# Nanobody mutations against a Pontibacter korlensis protein

The target is a STAS/SEC14 domain-containing protein from Pontibacter korlensis.

Target sequence: MLPSETTLSYHLDLARRTIFSGWRSQTESEAYRGGMLQVADLISKNHIEYWLYNASKFTAPDLSDQAWTLEVLGPLLAETELKKIAVLVPEDVFLQAVAEGVRSKAENIFYGKIIMENFLDQQSAEDWLLSGS

Starting nanobody, numbered sequentially along the chain: QVQLQESGGGLVQAGGSLRLSCTYSGQTSGIIALGWFRQAPGKERETVATIEVAGGSTQYADAVKGRFTISRDNAKDTVYLEMNSLKPEDTAVYYCASKSRVSPGEYEHNWGQGTQVTVSS

Modelled complex:
């Protein structure tokens, strides 16, 4: 069965080698993984260096999707030109804790090649992501 | 509504240990996650450790990983934070919090009053 509409939203700013991505609605595992693979492909093909990931309205991926993110998506991203990921996290402190756990574990995959930081505020995320660029 | 009460804070020397307890009561059947958070003077509140009720999955801040353990005792409606190898930078007010499902897609957070942990050098 074909999905009616993807829940992934994204915008490319090729002049700044930046992708902005987020979700139009709460996303289930299949759409989450598919959307993340689409972002990774866009990053690779367009030589993207900066990614602002808006997860502020997203409930945390389940444990299986977290493992998939670290074990599959992480290594794919490490092979791209990506330098920085700014994650805009929900105000839910428990979802923030999950996001911090993922960020911490990603350090073992990225080896300092990609720097990932979490933010509560859009402007702070953009300032950090694009400052000095 | 969930009520949370922390205990076990105090003064301890660096390298020492403490166990914090948080007893929860009220509408506890809706709790899906519990956690410990801390706030030092002049700093933002930060995650220390969380535990999901279903499956017991845990998360820890980098700064406490390997030194702190979160656990839950369902029979006593209590969540614990075992803190070992304490450092002066662990000094903070420690808060217990819960996340409850109120209705489909609606969640509520409840907080305890906090307990002071002071680690002297």
């Amino acid at each position: 069965m074909l999905p009616s509409e993807t829940t992934l939203s994204y915008h490319l700013d090729l002049a700044r080698r930046t992708i902005f991505s987020g979700w139009r609605s709460q996303t289930e595992s299949e759409a989450y993984r598919g959307g993340m693979l689409q972002v990774a492909d866009l990053i690779s093909k367009n030589h993207i260096e900066y990614w602002l990931y808006n997860a502020s309205k997203f409930t945390a991926p389940d444990l299986s999707d977290q493992a998939w993110t670290l074990e599959v998506l992480g290594p794919l991203l490490a092979e791209t030109e990506l330098k920085k990921i700014a994650v805009l996290v929900p105000e839910d402190v428990f979802l923030q804790a999950v996001a911090e756990g993922v960020r911490s574990k990603a350090e073992n995959i990225f080896y300092g090649k990609i720097i990932m930081e979490n933010f509560l505020d859009q402007q702070s995320a953009e300032d950090w992501l694009l400052s000095g660029s | 509504q969930v009520q949370l009460q922390e205990s076990g804070g105090g003064l301890v020397q660096a390298g020492g240990s403490l166990r914090l307890s948080c007893t929860y009561s009220g509408q506890t059947s809706g709790i899906i996650a519990l956690g410990w958070f801390r706030q030092a003077p002049g700093k933002e509140r930060e995650t220390v450790a969380t535990i999901e009720v279903a499956g017991g999955s845990t998360q820890y801040a980098d700064a406490v990983k390997g030194r702190f353990t979160i656990s839950r005792d369902n029979a006593k409606d209590t969540v614990y934070l075992e803190m070992n190898s304490l450092k002066p930078e662990d000094t903070a007010v420690y808060y217990c919090a819960s996340k409850s499902r109120v209705s489909p897609g609606e969640y509520e957070h409840n907080w305890g009053q906090g307990t002071q942990v002071t680690v002297s050098s």

All structures and binding effects here are inferred by computation rather than observed.

## Round 1: K99L

Problem: In what direction, if any, would K99L move predicted binding?

Solution: Sharply downward. In the binder's CDR3, K99 lies against target F94 and forms a salt bridge with target D92. The variant cannot be placed reliably. Leucine cannot pair with D92, and presumably nothing in this design compensates. The starting design remains the current lead.

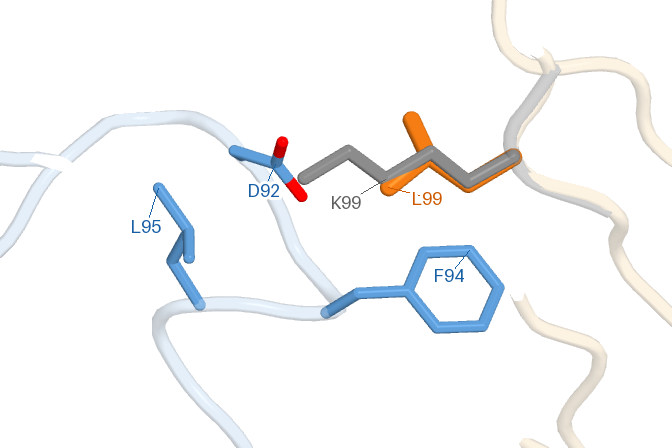
K99L on the earlier pose near target D92, F94 and L95, with the old side chain gray, the new orange and target residues blue. Throughout, dashed lines are the polar contacts of just the one model drawn; a bond that most other predictions lack is treated as absent in the text.

## Round 2: Q59L

Problem: Should the Q59L variant be considered a predicted downgrade from the current lead?

Solution: No, an upgrade, and it is kept. This CDR2 position trades contact with target V98 for target Q96, A97 and E100, so a nonpolar side chain seems to suit this helix. Binder D62 loses its salt bridge with target R103 but also escapes the like charge of target E107.

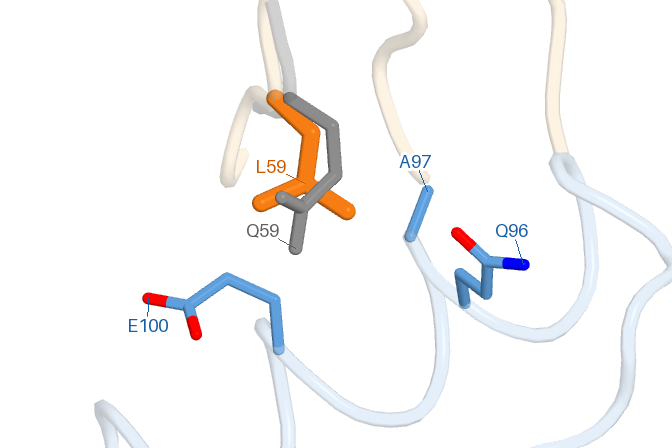
Q59L on the new pose, beside target Q96, A97 and E100.

## Round 3: A54I, Y107S

Problem: A quick check on A54I with Y107S: predicted gain, loss or wash?

Solution: A gain, and both carry forward. In CDR2, A54 only grazes the target, while the longer I54 rests on target L63, a hydrophobic match. In CDR3, Y107 lies on target T59 and hydrogen-bonds to the backbone of target A60; S107 bonds to T59's backbone instead. Binder I32 also gains contact with target P61. Either mutation could be responsible.

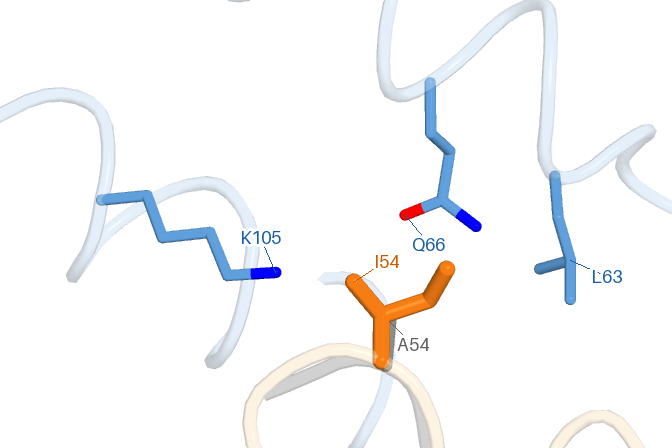
A54I near target L63, Q66 and K105.

## Round 4: I32V, G35L, R101H

Problem: Is the I32V, G35L, R101H variant predicted to bind more strongly?

Solution: No, far more weakly, and the current lead stands. No dependable pose emerges. In the lead's CDR1, I32 contacts target P61 and G35 skims target F94, while CDR3's R101 forms a salt bridge with target D62. Histidine, shorter and mostly neutral, probably loses that pairing, and leucine may crowd the glycine's site.

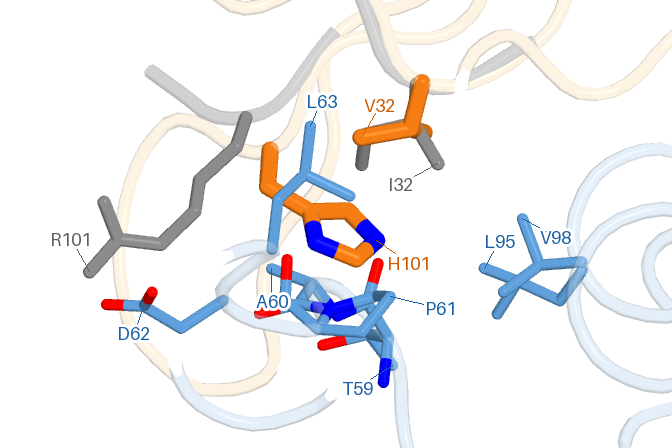
R101H and I32V on the earlier pose, near target A60, P61 and D62.

## Round 5: I32S, T58N, R101Y

Problem: Describe the change in predicted affinity from I32S, T58N and R101Y.

Solution: Predicted affinity falls steeply, so all are dropped. The complex is too uncertain to read. Serine offers little nonpolar surface for target P61, and tyrosine has no charge for target D62. Either may matter more than CDR2's T58, which hardly reaches target E100.

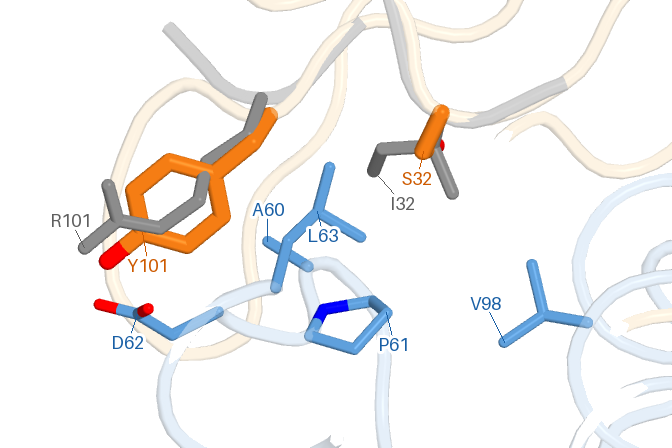
R101Y and I32S on the earlier pose, near target P61, D62 and L63.

## Round 6: A97M, K99L, G105N

Problem: Which way, if any, would A97M, K99L and G105N move predicted binding?

Solution: Far downward, leaving the current lead unchanged. These CDR3 mutations give no trustworthy pose. In the lead, binder A97 brushes target F94, and G105's backbone hydrogen-bonds to target T59. K99L again removes the charge facing target D92 and could account for the loss, though the others may contribute.

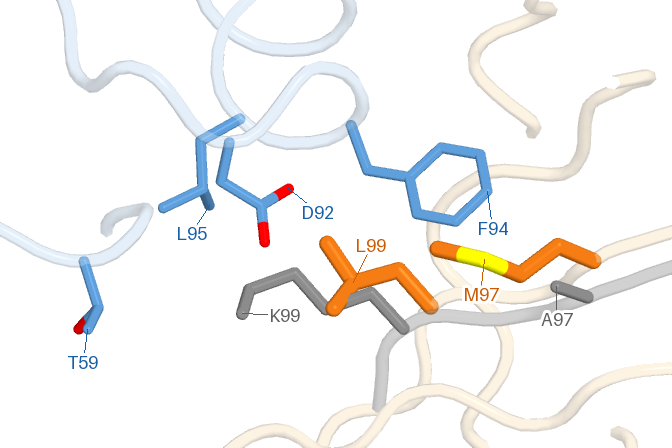
K99L and A97M near target D92, F94 and L95.

## Round 7: I31V, I32V

Problem: Is the I31V, I32V variant a predicted downgrade?

Solution: No, essentially a lateral move, and the current lead stays. Binder position 31 only grazes target L63 either way, while position 32 moves from target P61 to L63 and V98. One hydrophobic contact apparently substitutes for another, which makes I32V a less likely culprit in round 4.

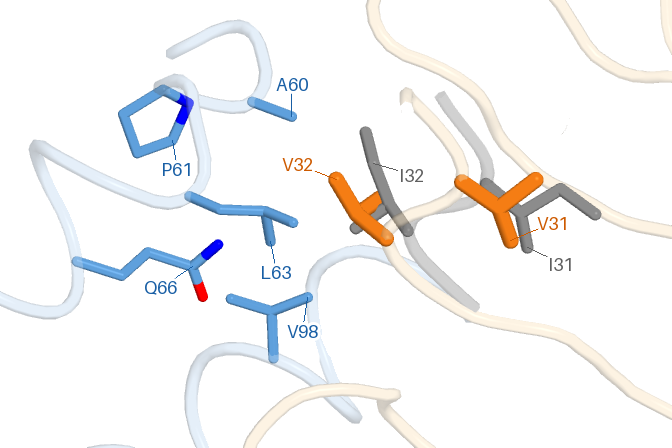
I32V and I31V near target P61, L63 and V98.

## Round 8: L59Q, S107Y

Problem: L59Q with S107Y: predicted gain, loss or wash?

Solution: A large loss, so neither is kept. Both restore starting residues, and the pose becomes uncertain. They replace the leucine lying on target Q96, A97 and E100 and the serine bonded to target T59's backbone. The result agrees with rounds 2 and 3 without separating the two effects.

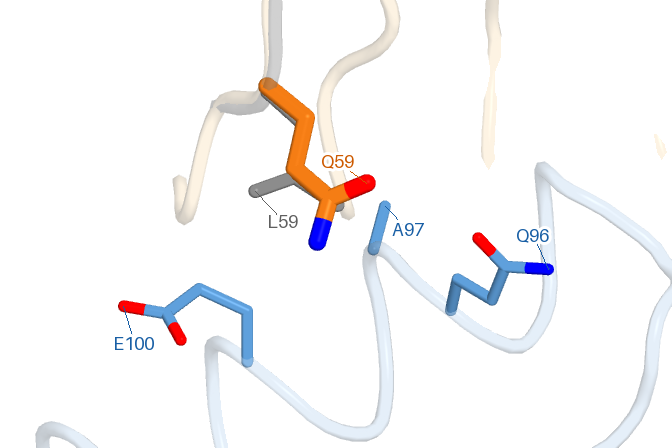
L59Q on the earlier pose, beside target Q96, A97 and E100.

## Round 9: I31F, G35E, S98R

Problem: Is the I31F, G35E, S98R variant expected to be a stronger binder?

Solution: No, a much weaker one, and it is discarded. No convincing complex forms. Binder I31 sits at the fringe of target L63, and binder G35 and S98 at the fringe of target F94. Large charged side chains may fit poorly beside that ring or disturb the nanobody's fold.

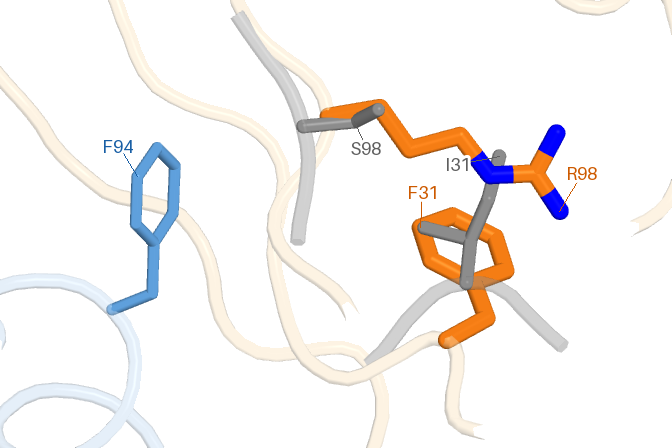
I31F and S98R on the earlier pose, with target F94.

## Round 10: K99L, S107T, H109N

Problem: What happens to predicted affinity with K99L, S107T and H109N?

Solution: It falls sharply, and the current lead holds. The variant has no reliable placement. In the lead's CDR3, S107 bonds to target T59's backbone, while K99 and H109 both engage target D92 and F94. Changing both partners of D92 plausibly loosens that patch, although K99L alone is already costly in round 1.

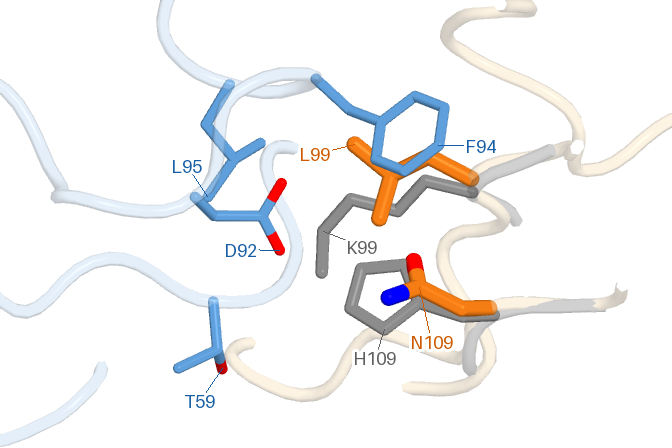
K99L and H109N on the earlier pose, near target D92, F94 and L95.

## Round 11: T50W, I54P

Problem: In what direction would T50W and I54P move predicted binding?

Solution: Steeply downward; both are set aside. In CDR2, T50 rests on target V93 and I54 on target L63, but the variant's position is unresolved. Tryptophan may be too bulky here, and proline may distort the loop.

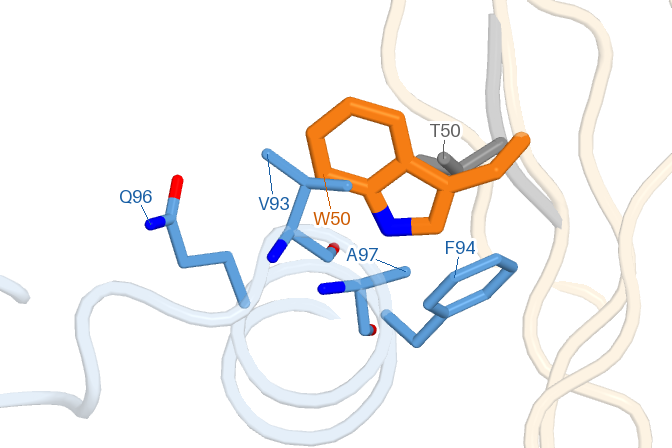
T50W on the earlier pose, near target V93, F94 and A97.

## Round 12: A33F, K99I, G105K

Problem: Should A33F, K99I and G105K count as a predicted downgrade?

Solution: No, an upgrade that becomes the current lead, with a shifted pose. In CDR1, A33 touches only target F94, whereas F33 spans target P61, L63, F94 and V98. I99 gives up the D92 salt bridge and lies on target P61 and F94. Binder K105 contacts target T27 and E28, replacing glycine's backbone bond to T59. The broader hydrophobic contact may make the salt bridge dispensable, but no mutation is isolated.

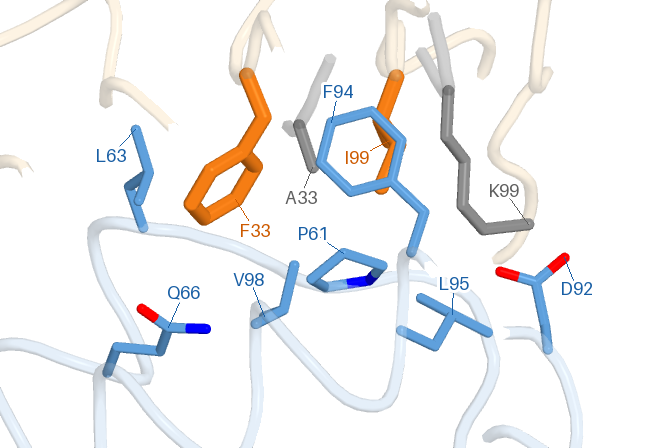
K99I and A33F near target P61, L63, D92, F94 and V98.

## Round 13: E52D, I99L, P104S

Problem: E52D, I99L and P104S together: predicted gain, loss or wash?

Solution: A heavy loss, so the current lead stays. In CDR2, the shorter D52 keeps the salt bridge with target K105 but loses target L63. L99 adds target L95, and CDR3's S104 gains a hydrogen bond to target E28. Binder F33 loses target P61, and binder T50 loses target F94. Poorer hydrophobic fit may contribute, but these mixed changes hardly explain so large a drop.

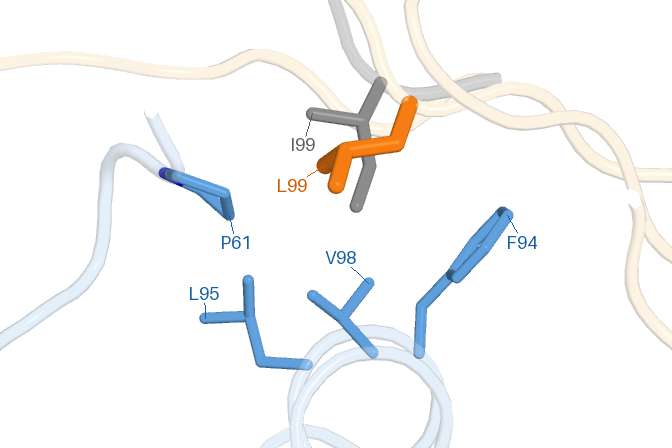
I99L near target P61, F94, L95 and V98.

## Round 14: L59K

Problem: Is the L59K variant predicted to be a stronger binder?

Solution: No, far weaker, and leucine stays. Binder L59 lies on target A97 and E100. Lysine could in principle pair with E100, yet no credible pose results. With round 2, this suggests that the site prefers nonpolar contact to a polar or charged tip.

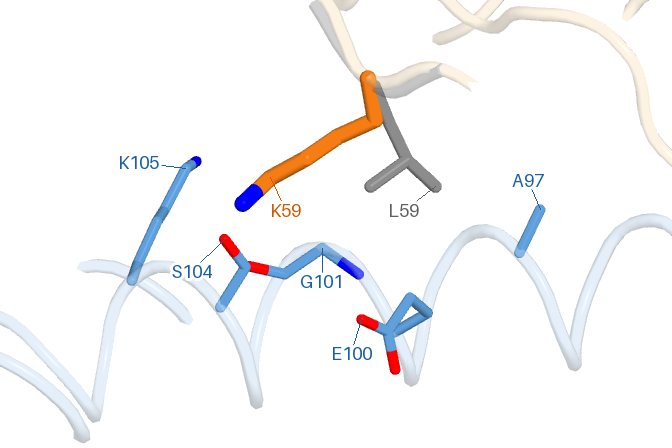
L59K on the earlier pose, near target A97, E100 and K105.

## Round 15: S57F, S100T, H109I

Problem: Describe the change in predicted affinity from S57F, S100T and H109I.

Solution: Predicted affinity rises, and all three are kept. In CDR2, S57 scarcely reaches target K105, while F57 covers target G101 and K105. I109 trades histidine's hydrogen bond to target D92 for contact with target F94, retaining L95. Binder position 100 makes no consistent contact either way, and S107 loses its bond to target T59. Added nonpolar contact is a plausible cause, though the credit cannot be divided.

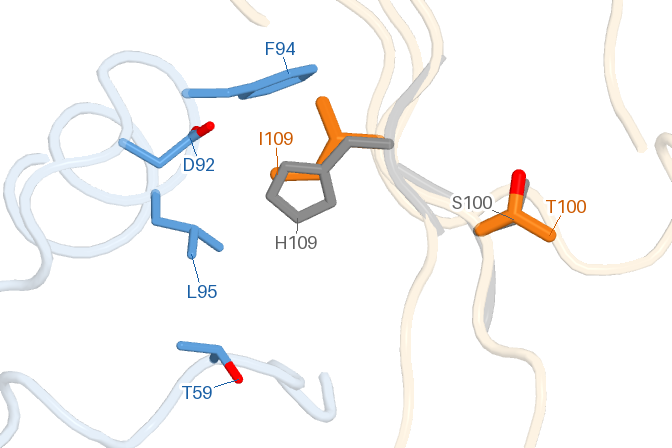
H109I and S100T, with target D92, F94 and L95.

## What the target wants

The best design is the round 15 variant, predicted to bind far better than the start. It carries A33F, A54I, S57F, Q59L, K99I, S100T, G105K, Y107S and H109I.

Final sequence: QVQLQESGGGLVQAGGSLRLSCTYSGQTSGIIFLGWFRQAPGKERETVATIEVIGGFTLYADAVKGRFTISRDNAKDTVYLEMNSLKPEDTAVYYCASITRVSPKESEINWGQGTQVTVSS

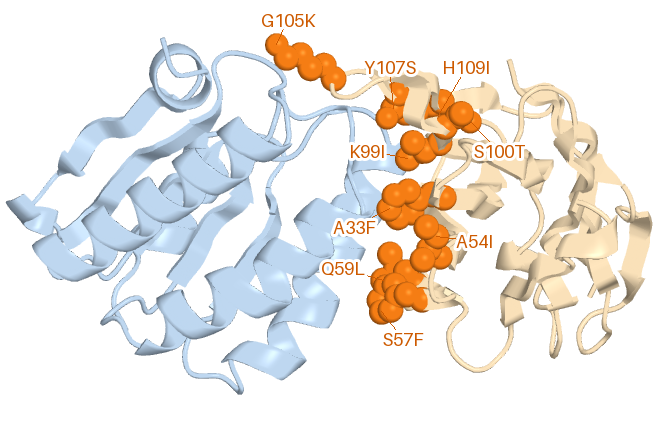
The final complex, with the target pale blue, the binder pale orange and side chains that differ from the start as orange spheres.

The predictions favor hydrophobic cover over target P61, L63, V93, F94, L95 and V98. The binder supplies it with aromatic F33, branched I32, I99 and I109, and framework F37 and W111. Nonpolar L59 and F57 follow the target helix from A97 to K105, with leucine at 59 supported by single mutations. Two salt bridges complete the modelled interface: binder R101 with target D62, and binder E52 with target K105.

The predictions argue against lysine or glutamine at binder position 59, leucine at 99, and removing K99's charge without compensating contacts. Replacing R101, enlarging G35 or T50, and putting proline at 54 also look risky, though each appears only alongside other mutations.